The target is the transposase putative helix-turn-helix domain-containing protein from Cyanophyceae.

Target sequence: MLHKAVQVRLYPSQQQILLAQTFGRARWWWNYALNKSIGTYKQTGKRLGQLALNALLPKLKKAEDTCWLANCYSQVLQATTLNLTTAYKNFFDKRAGFPKFKSK

Starting antibody Fv, numbered sequentially along each chain: VH: QVQLVQSGAEVKKPGASVKLSCKASGYTFTDHIIHWVRQAPGQSLEWLGWINAPFDSTQYSQKFQDRVTITRDTSARTSYMELSSLRSGDTAVYFCARHENNDGGTYLGYWGKGTLVTVSS VL: DIQMTQSPDSLAVSLGERATINCKSSQSLFDADYGNNDLAWYQQKPGQPPKVLIYWASNRVSGVPDRFSASGSGTDFTLTISSLQAADVAVYYCHQSKSPRHTFGQGTKVEIK

Here is the predicted structure of the unmutated complex.
């Protein structure tokens, strides 16, 4: 009797776990793409655009260390790319500081 | 007002080195790349290289990479270009210029007046 | 390095007439990521530094008169002065930024005929 009531109250966390995994994967991709963009800008004087950044994802999805990216909706990863390239544009347009790595 | 103020004319002998300066004002120095471009009298523009002021990274012309060094001092808002093992063919006006439009396209929108370097034996 | 070749080396044009300058690169200047060609055009008068006219192959810089226009893509580019004025007597350079190692064309001298 009480077991059923406790069971129902204990299951709302499933959506919170999925959201936390989505944020963690988006944060990882942001940091990876930012690091690549910094390296490219240092070496070439150009930043990686949205198309070039998104083109990294197929290779990462096949690599052992990063194949878990294949379990992410591509729309979430592509939205993260757009947010990063927007942050770069805001920096170069002098509306914001340089994009920062994200933690936790 | 963006300004690039270059050091005065230099006279050098073959085999010497020269170090030229380009002092920037009117903008945040560490937001921009600085290029160095030279022009011998009556001749074409020659690109020497650039320095990425925020990251202290450089790219050099293949022709000059063994003799040119581009540096910067962020506290002085100044870029330097040093050319070594000078020869008479290095007689030229040396320009610095600021890199514009980092978002794919690039042009040199602001130029110093240039520094004449004369190499004579 | 990407080689940039201009033609002609010099050009004499009557006042009010059209001047056309060509620039050819040894490699494509098209940047697929931005959808633009990394080519700029500069004007240089004696005793002065160069002044930018055009970037992205066809985009006129603010303050440049509209008699200056440019076109082209890939490896072939053109600068046009639709009605030459005395103030347009200068040397014109194309400039590629597709490679991290930039290069200029050799220049085209424009004179009044």
């Amino acid at each position: 009797m009480l077991h059923k009531a406790v069971q129902v109250r204990l299951y709302p966390s499933q959506q919170q776990i999925l959201l936390a995994q989505t944020f963690g994967r988006a944060r990882w991709w942001w940091n990876y793409a930012l690091n690549k963009s910094i390296g490219t800008y240092k070496q070439t004087g150009k930043r990686l655009g949205q198309l070039a950044l998104n083109a990294l994802l197929p290779k990462l999805k096949k690599a052992e260390d990063t194949c878990w990216l294949a379990n992410c909706y591509s729309q979430v990863l592509q939205a993260t790319t757009l947010n990063l390239t927007t942050a770069y544009k805001n920096f170069f347009d002098k509306r914001a500081g340089f994009p920062k790595f994200k933690s936790k | 007002q963006v300004q690039l103020v270059q050091s005065g004319a230099e006279v050098k002998k073959p085999g010497a080195s020269v170090k030229l300066s380009c002092k920037a004002s009117g903008y945040t120095f560490t937001d921009h790349i600085i290029h160095w471009v030279r022009q011998a009298p009556g001749q074409s523009l020659e690109w020497l290289g650039w320095i990425n002021a925020p990251f202290d990274s450089t790219q050099y012309s293949q022709k000059f990479q063994d003799r040119v060094t581009i540096t910067r001092d962020t506290s002085a808002r100044t870029s330097y270009m040093e050319l070594s093992s000078l020869r008479s063919g290095d007689t030229a006006v040396y320009f610095c210029a600021r890199h514009e439009n980092n978002d794919g396209g690039t042009y040199l929108g602001y130029w110093g007046k240039g520094t004449l370097v004369t190499v004579s034996s | 390095d990407i080689q940039m070749t201009q033609s002609p080396d010099s050009l004499a044009v009557s006042l009010g007439e059209r001047a056309t300058i060509n620039c050819k690169s040894s490699q494509s200047l098209f940047d697929a990521d931005y959808g633009n060609n990394d080519l700029a055009w500069y004007q240089q008068k004696p005793g002065q530094p160069p002044k930018v006219l055009i970037y992205w192959a066809s985009n006129r810089v603010s303050g440049v008169p509209d008699r200056f226009s440019a076109s082209g893509s890939g490896t072939d580019f053109t600068l046009t002065i639709s009605s030459l004025q005395a103030a347009d007597v200068a040397v014109y350079y194309c400039h590629q930024s597709k490679s991290p190692r930039h290069t200029f064309g050799q220049g085209t001298k424009v004179e009044i005929k």

Every structure and binding outcome here comes from a model, and none has been measured.

## Variant 1: L:K98D

Introducing L:K98D leaves the predicted affinity about unchanged. (H: and L: mark the antibody's heavy and light chains; unprefixed residues are the target's.) This CDR-L3 position hydrogen-bonds to K46 through its backbone. Aspartate keeps that bond and adds a salt bridge to K46, but the neighbouring bond from L:S97 disappears, perhaps cancelling the gain. The starting design remains the current lead.

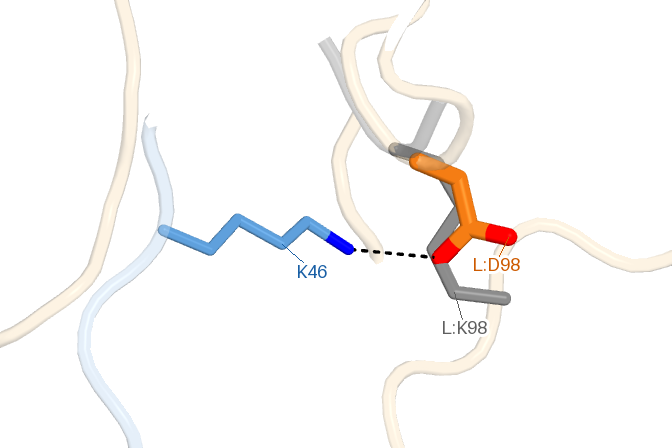
L:K98D beside K46, with the old side chain gray, the new one orange and target residues blue. These views use one predicted model apiece and draw its polar contacts as dashes; only those that persist from model to model count as bonds in the text.

## Variant 2: H:I33T/H:D103Y

With H:I33T/H:D103Y in place, the target is predicted to be engaged far worse than by the current lead. H:I33 in CDR-H1 lay against Y41 and G45, and H:D103 in CDR-H3 paired with R47. The variant has no reliable pose to inspect. Threonine offers less hydrophobic surface and tyrosine swaps charge for bulk, so either could be responsible. Neither is kept.

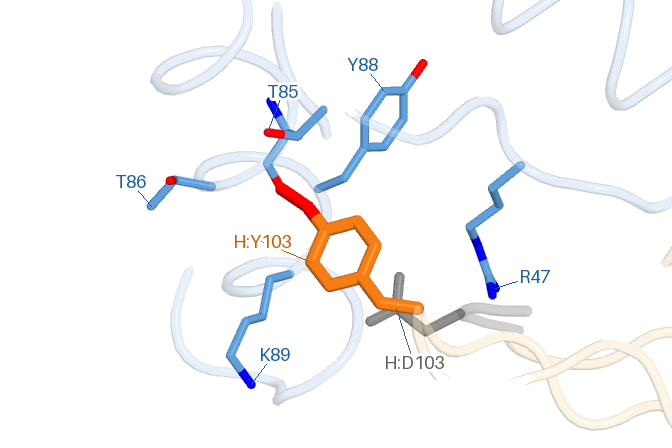
H:D103Y with target residues R47, T85, T86, Y88 and K89.

## Variant 3: H:D103N/L:D33G

The H:D103N/L:D33G variant is computed to be on par with the current lead, which stays. Asparagine gives up the R47 salt bridge and rests against K89. In CDR-L1, L:D33 contacted A52, whereas glycine only grazes G49 through A52. H:F55 also loses contact with Y41. Apparently neither carboxylate is essential at this stage.

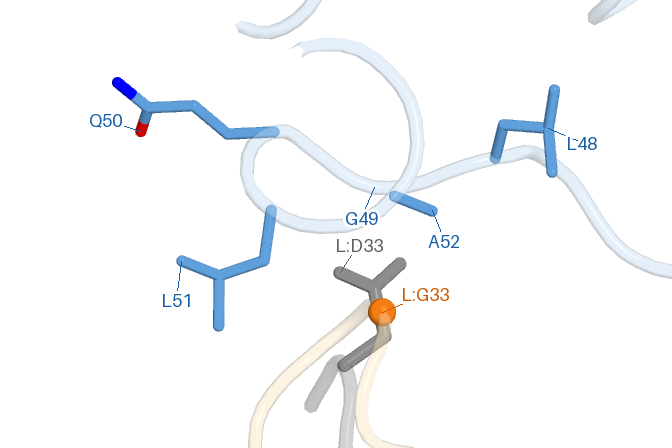
L:D33G alongside the target stretch from L48 to A52.

## Variant 4: H:N52L

For the H:N52L variant, the modelled interface binds worse, and the mutation is dropped. H:N52 in CDR-H2 hydrogen-bonded to the backbone of Y41. Leucine is similar in size but cannot make that bond, and may put a nonpolar group against polar main chain. With no trustworthy pose for the variant, that remains an inference.

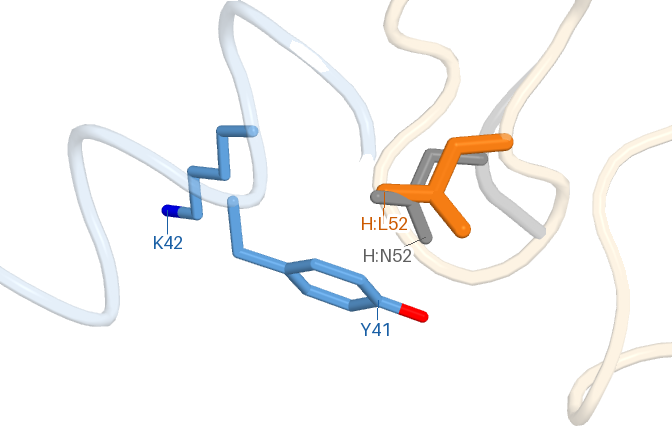
H:N52L near target residues Y41 and K42.

## Variant 5: H:P54R

Introducing H:P54R greatly increases the predicted affinity. Proline at this CDR-H2 position only brushed Y41. Arginine reaches F98, and the adjacent H:F55 now contacts F98 too, although H:I33 loses its contact with Y41. A long chain ending in a flat, cationic group suits an aromatic ring, and removing proline may also let the loop settle differently. This becomes the current lead.

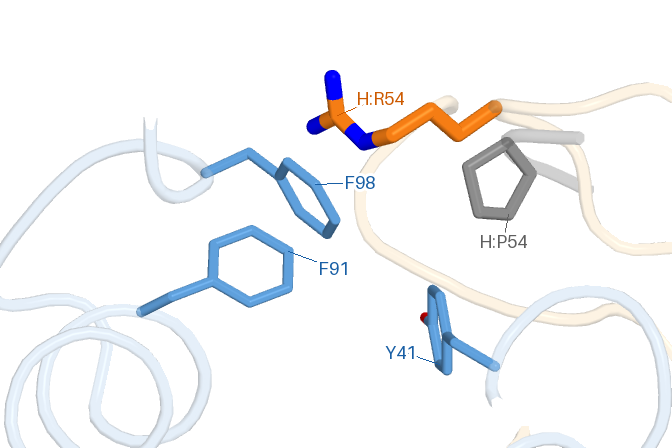
H:P54R with the target aromatics Y41, F91 and F98.

## Variant 6: H:H99Q/L:Y34K

With H:H99Q/L:Y34K in place, the model has the target engaged better than by the current lead. In CDR-H3, histidine hardly reached G45, while the flexible glutamine hydrogen-bonds to its backbone. In CDR-L1, lysine preserves the tyrosine's packing against R47 and its bond to that residue's backbone. H:I33 and H:N52 gain contact with Y41, and H:W50 with G45, while L:D31 loses its salt bridge to K46. The credit cannot be divided, and both mutations are carried forward.

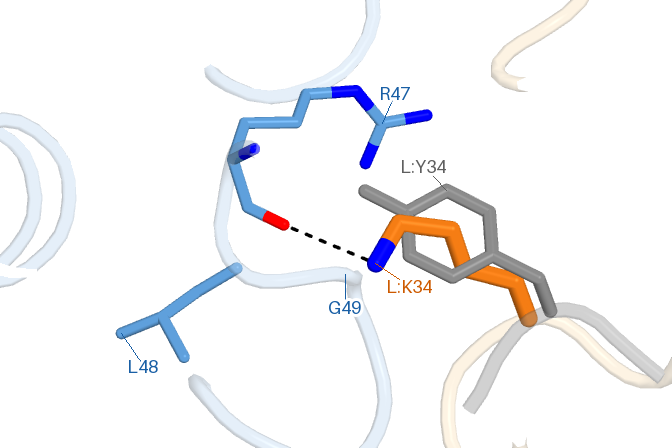
L:Y34K beside target residues R47, L48 and G49.

## Variant 7: H:F55L/L:K34R

The H:F55L/L:K34R variant is predicted to bind more loosely than the current lead. Leucine still covers I38, Y41 and K42 but misses F98, which the larger ring reached. Arginine keeps the bond to the R47 backbone but brings its charge close to that positive side chain. The H:Q99 bond to G45 also goes. Either mutation could contribute, and both are set aside.

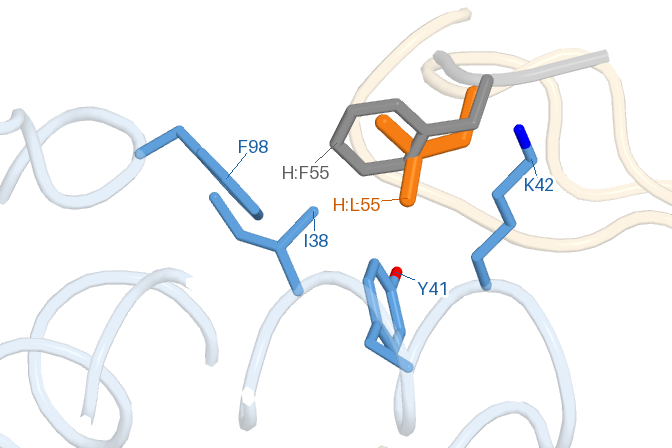
H:F55L with target residues I38, Y41, K42 and F98.

## Variant 8: H:Q99I/H:D103T

For the H:Q99I/H:D103T variant, computed binding is far worse, and no dependable pose emerges. Isoleucine cannot reproduce the glutamine's hydrogen bond to G45. Threonine cannot form the salt bridge that H:D103, close to the like-charged D93, now makes with K89. Both are also β-branched, which could constrain CDR-H3. Their effects are not separated, and the lead stands.

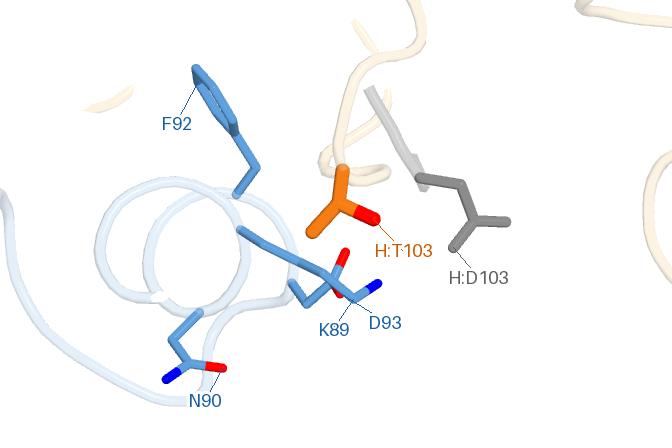
H:D103T laid onto the earlier design's pose, with K89, N90, F92 and D93.

## Variant 9: L:D33L

Introducing L:D33L sharply decreases the predicted affinity, so aspartate stays. In the current lead, L:D33 sits against G49 and A52 and hydrogen-bonds to the backbone of G49, L51 and A52, much like a carboxylate capping the start of a helix. The variant cannot be placed with confidence. Since glycine was tolerated in an earlier pair, the trouble may be nonpolar bulk against these backbone groups as much as the missing bonds.

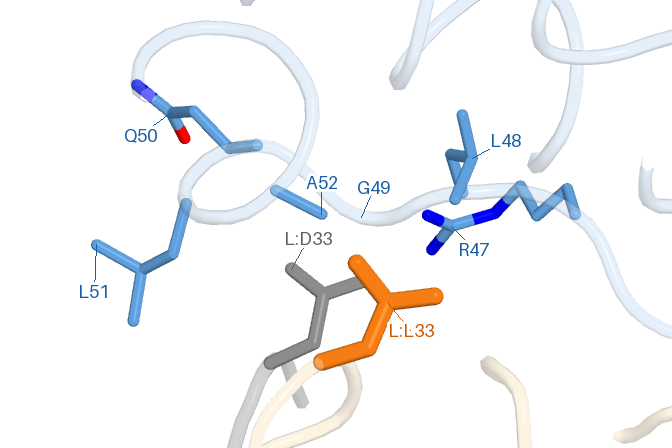
L:D33L laid onto the earlier design's pose, with target residues R47 through A52.

## Variant 10: H:G104D/H:T106I

With H:G104D/H:T106I in place, predicted engagement is better than for the current lead. H:G104 had no consistent contact, whereas aspartate lies against R47 and K89 and forms a salt bridge with R47. Threonine only skimmed K46, while isoleucine packs against it, plausibly using the lysine's aliphatic stem. L:K34 gains contact with G49, and H:D103 gives up its K89 bridge. The two CDR-H3 mutations enter the lead together.

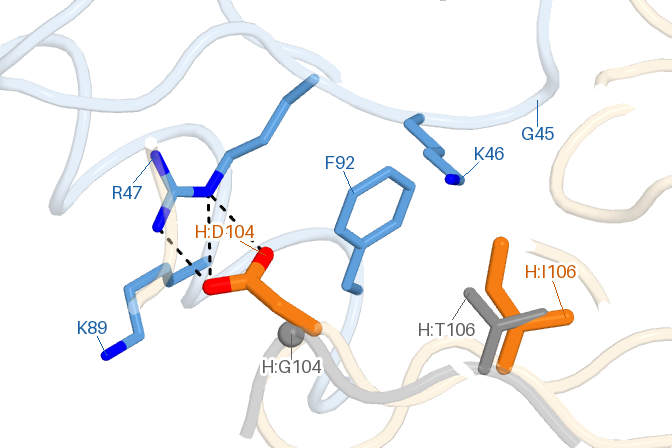
H:G104D/H:T106I with target residues G45, K46, R47, K89 and F92.

## Variant 11: H:H32W/L:D33R

The H:H32W/L:D33R variant is modelled as far weaker than the current lead, without a credible pose, and is discarded. H:H32 in CDR-H1 lay against K94 and hydrogen-bonded to it; tryptophan is larger and lacks histidine's acceptor nitrogen. Arginine puts a long cation where L:D33 bonded to the backbone of G49, L51 and A52. That fits the dislike of bulk suggested there, though the tryptophan may share the blame.

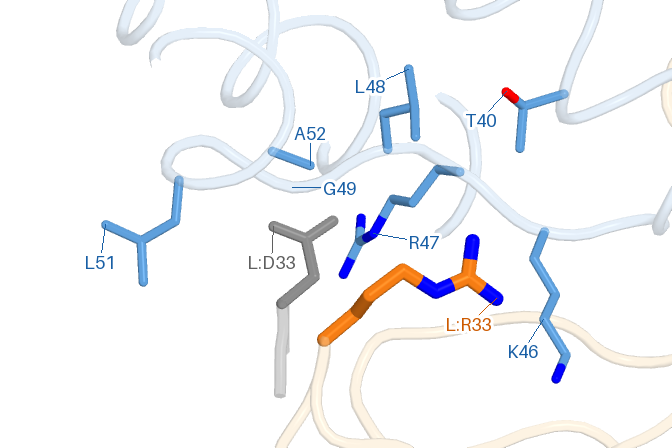
L:D33R with target residues T40, K46, R47, L48, G49, L51 and A52.

## Variant 12: L:S97V

For the L:S97V variant, the interface is predicted to bind no differently. This CDR-L3 residue holds K46 through its main chain, which valine does equally well, so the side chain probably matters little. H:D103 recovers its salt bridge to K89 without evident benefit. The lead keeps serine.

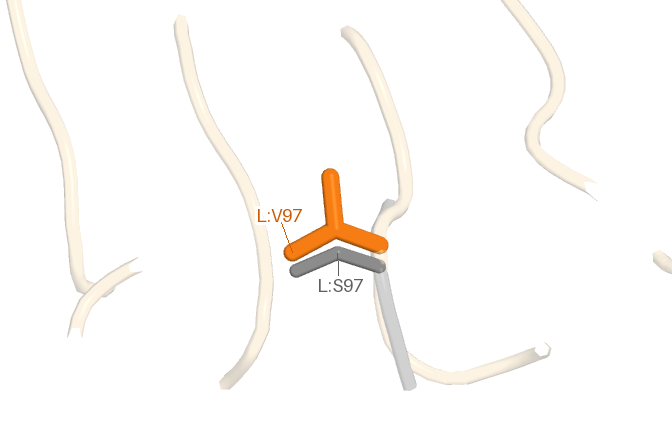
L:S97V, with no target residue close enough to be drawn.

## Variant 13: L:K98Y

Introducing L:K98Y leaves the computed affinity much as it was, and lysine is retained. The backbone bond to K46 survives, while L:K34 loses contact with G49. Lysine, aspartate and tyrosine have now all fared alike here, as one would expect of a position that works through its main chain.

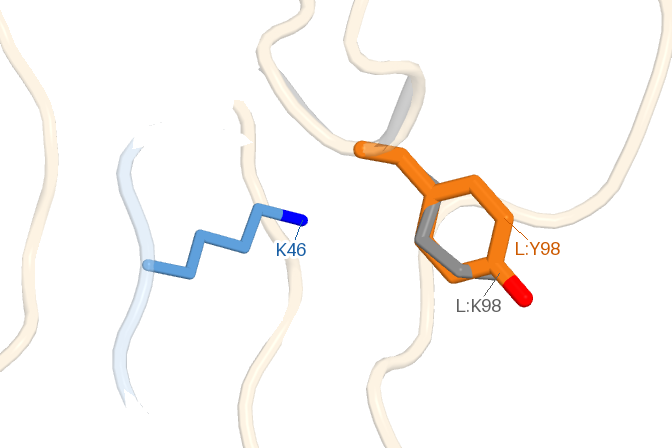
L:K98Y beside target residue K46.

## Variant 14: H:R98E/H:I106A

With H:R98E/H:I106A in place, the target is predicted to be held less well, so neither is adopted. H:R98, at the base of CDR-H3, sat near the like-charged K94, but glutamate makes only a glancing contact there. Alanine loses the isoleucine's packing against K46. H:H32 also lets go of K94 and H:D103 loses its backbone bond to D93, while H:N52 regains its bond to Y41. The cost could come from either site.

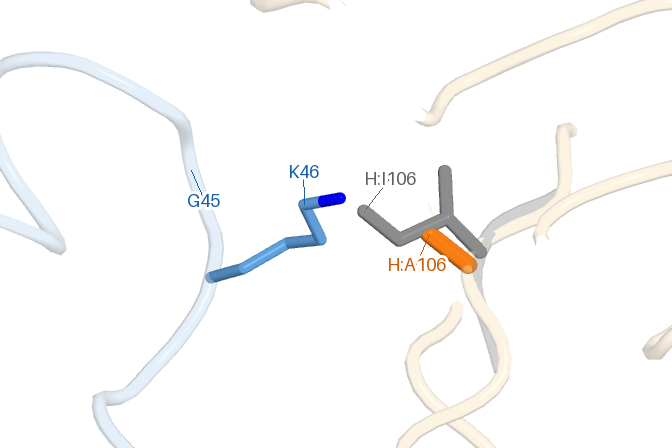
H:I106A near target residues G45 and K46.

## Variant 15: H:N102K/L:K34R

The H:N102K/L:K34R variant is expected to bind about as tightly as the current lead, which is unchanged. H:102 in CDR-H3 only grazes D93 as either residue, so lysine finds no salt bridge. At L:34, arginine leaves R47 and G49 to lie against K46, despite their like charges, and H:H32 loses its packing against K94. This tolerance hints that H:F55L was the costlier half of variant 7, though the backgrounds differ.

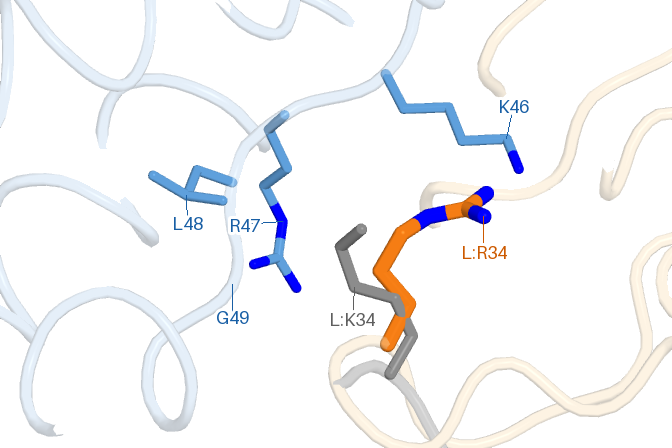
L:K34R with target residues K46, R47, L48 and G49.

## Variant 16: H:R54I/H:I106V

For the H:R54I/H:I106V variant, modelled binding is worse, and the lead is retained. Isoleucine still contacts F98 and valine still contacts K46. Elsewhere, L:K34 loses G49 and H:N52 regains its bond to the Y41 backbone. These contacts do not readily explain the decline. Arginine may offer the ring a cation–π interaction that isoleucine cannot, or valine may cover less of K46.

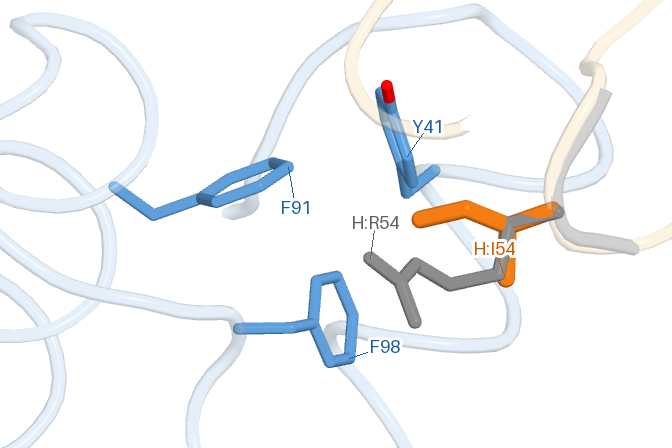
H:R54I with target residues Y41, F91 and F98.

## Variant 17: H:R98E/L:K34D

Introducing H:R98E/L:K34D greatly decreases the predicted affinity, and both are rejected. Glutamate now forms a salt bridge with K94, but the short aspartate loses the lysine's hold on R47 and G49. H:D104 stops contacting K89, although H:D103 bridges to it and H:N52 bonds to Y41. As in variant 14, the H:H32 bond to K94 and the H:D103 backbone bond to D93 vanish, suggesting that H:R98 helps organise these loops despite its charge.

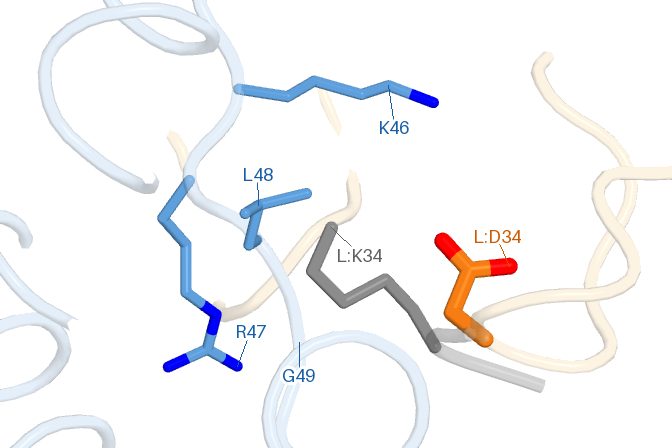
L:K34D with target residues K46, R47, L48 and G49.

## What the target wants

The best design is variant 10, carrying H:P54R/H:H99Q/H:G104D/H:T106I/L:Y34K. Its interface is modelled with confidence, and it is predicted to bind far better than the starting antibody.

Final sequence: VH: QVQLVQSGAEVKKPGASVKLSCKASGYTFTDHIIHWVRQAPGQSLEWLGWINARFDSTQYSQKFQDRVTITRDTSARTSYMELSSLRSGDTAVYFCARQENNDDGIYLGYWGKGTLVTVSS VL: DIQMTQSPDSLAVSLGERATINCKSSQSLFDADKGNNDLAWYQQKPGQPPKVLIYWASNRVSGVPDRFSASGSGTDFTLTISSLQAADVAVYYCHQSKSPRHTFGQGTKVEIK

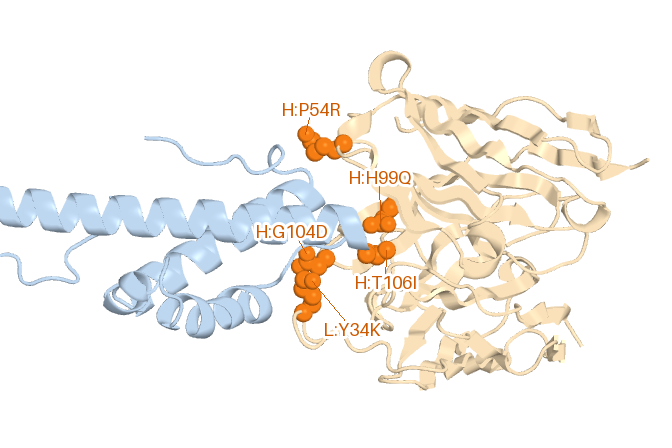
The final complex, with the target pale blue, the binder pale orange and side chains that differ from the start as orange spheres.

On the surface formed by I38, Y41, K42 and F98, the predictions favor large side chains with flat ends: arginine at H:54, the clearest single gain, and phenylalanine at H:55. H:I33 and H:W50 extend the packing across Y41 and Q43 to G45.

Along the target's exposed backbone, they favor polar partners: H:S57 for K42, H:Q59 for Q43, H:Q99 and H:N101 for G45, a long side chain such as lysine at L:34 for R47, and a compact aspartate at L:33 for G49, L51 and A52. H:52 does better as asparagine than as leucine.

Around the basic residues, they favor a mixture of charge and packing: H:D104 at R47, L:D38 and H:I106 at K46, and H:H32 at K94. L:97 and L:98 bond through their main chains and tolerate substitution.

The predictions argue against bulk at L:33, against replacing polar backbone partners with aliphatic residues, and, from paired mutations only, against trimming H:55 or H:106. They also argue against adding acids simply because the target is basic: L:K98D gains nothing, and both variants containing H:R98E fare worse, even when the new salt bridge forms.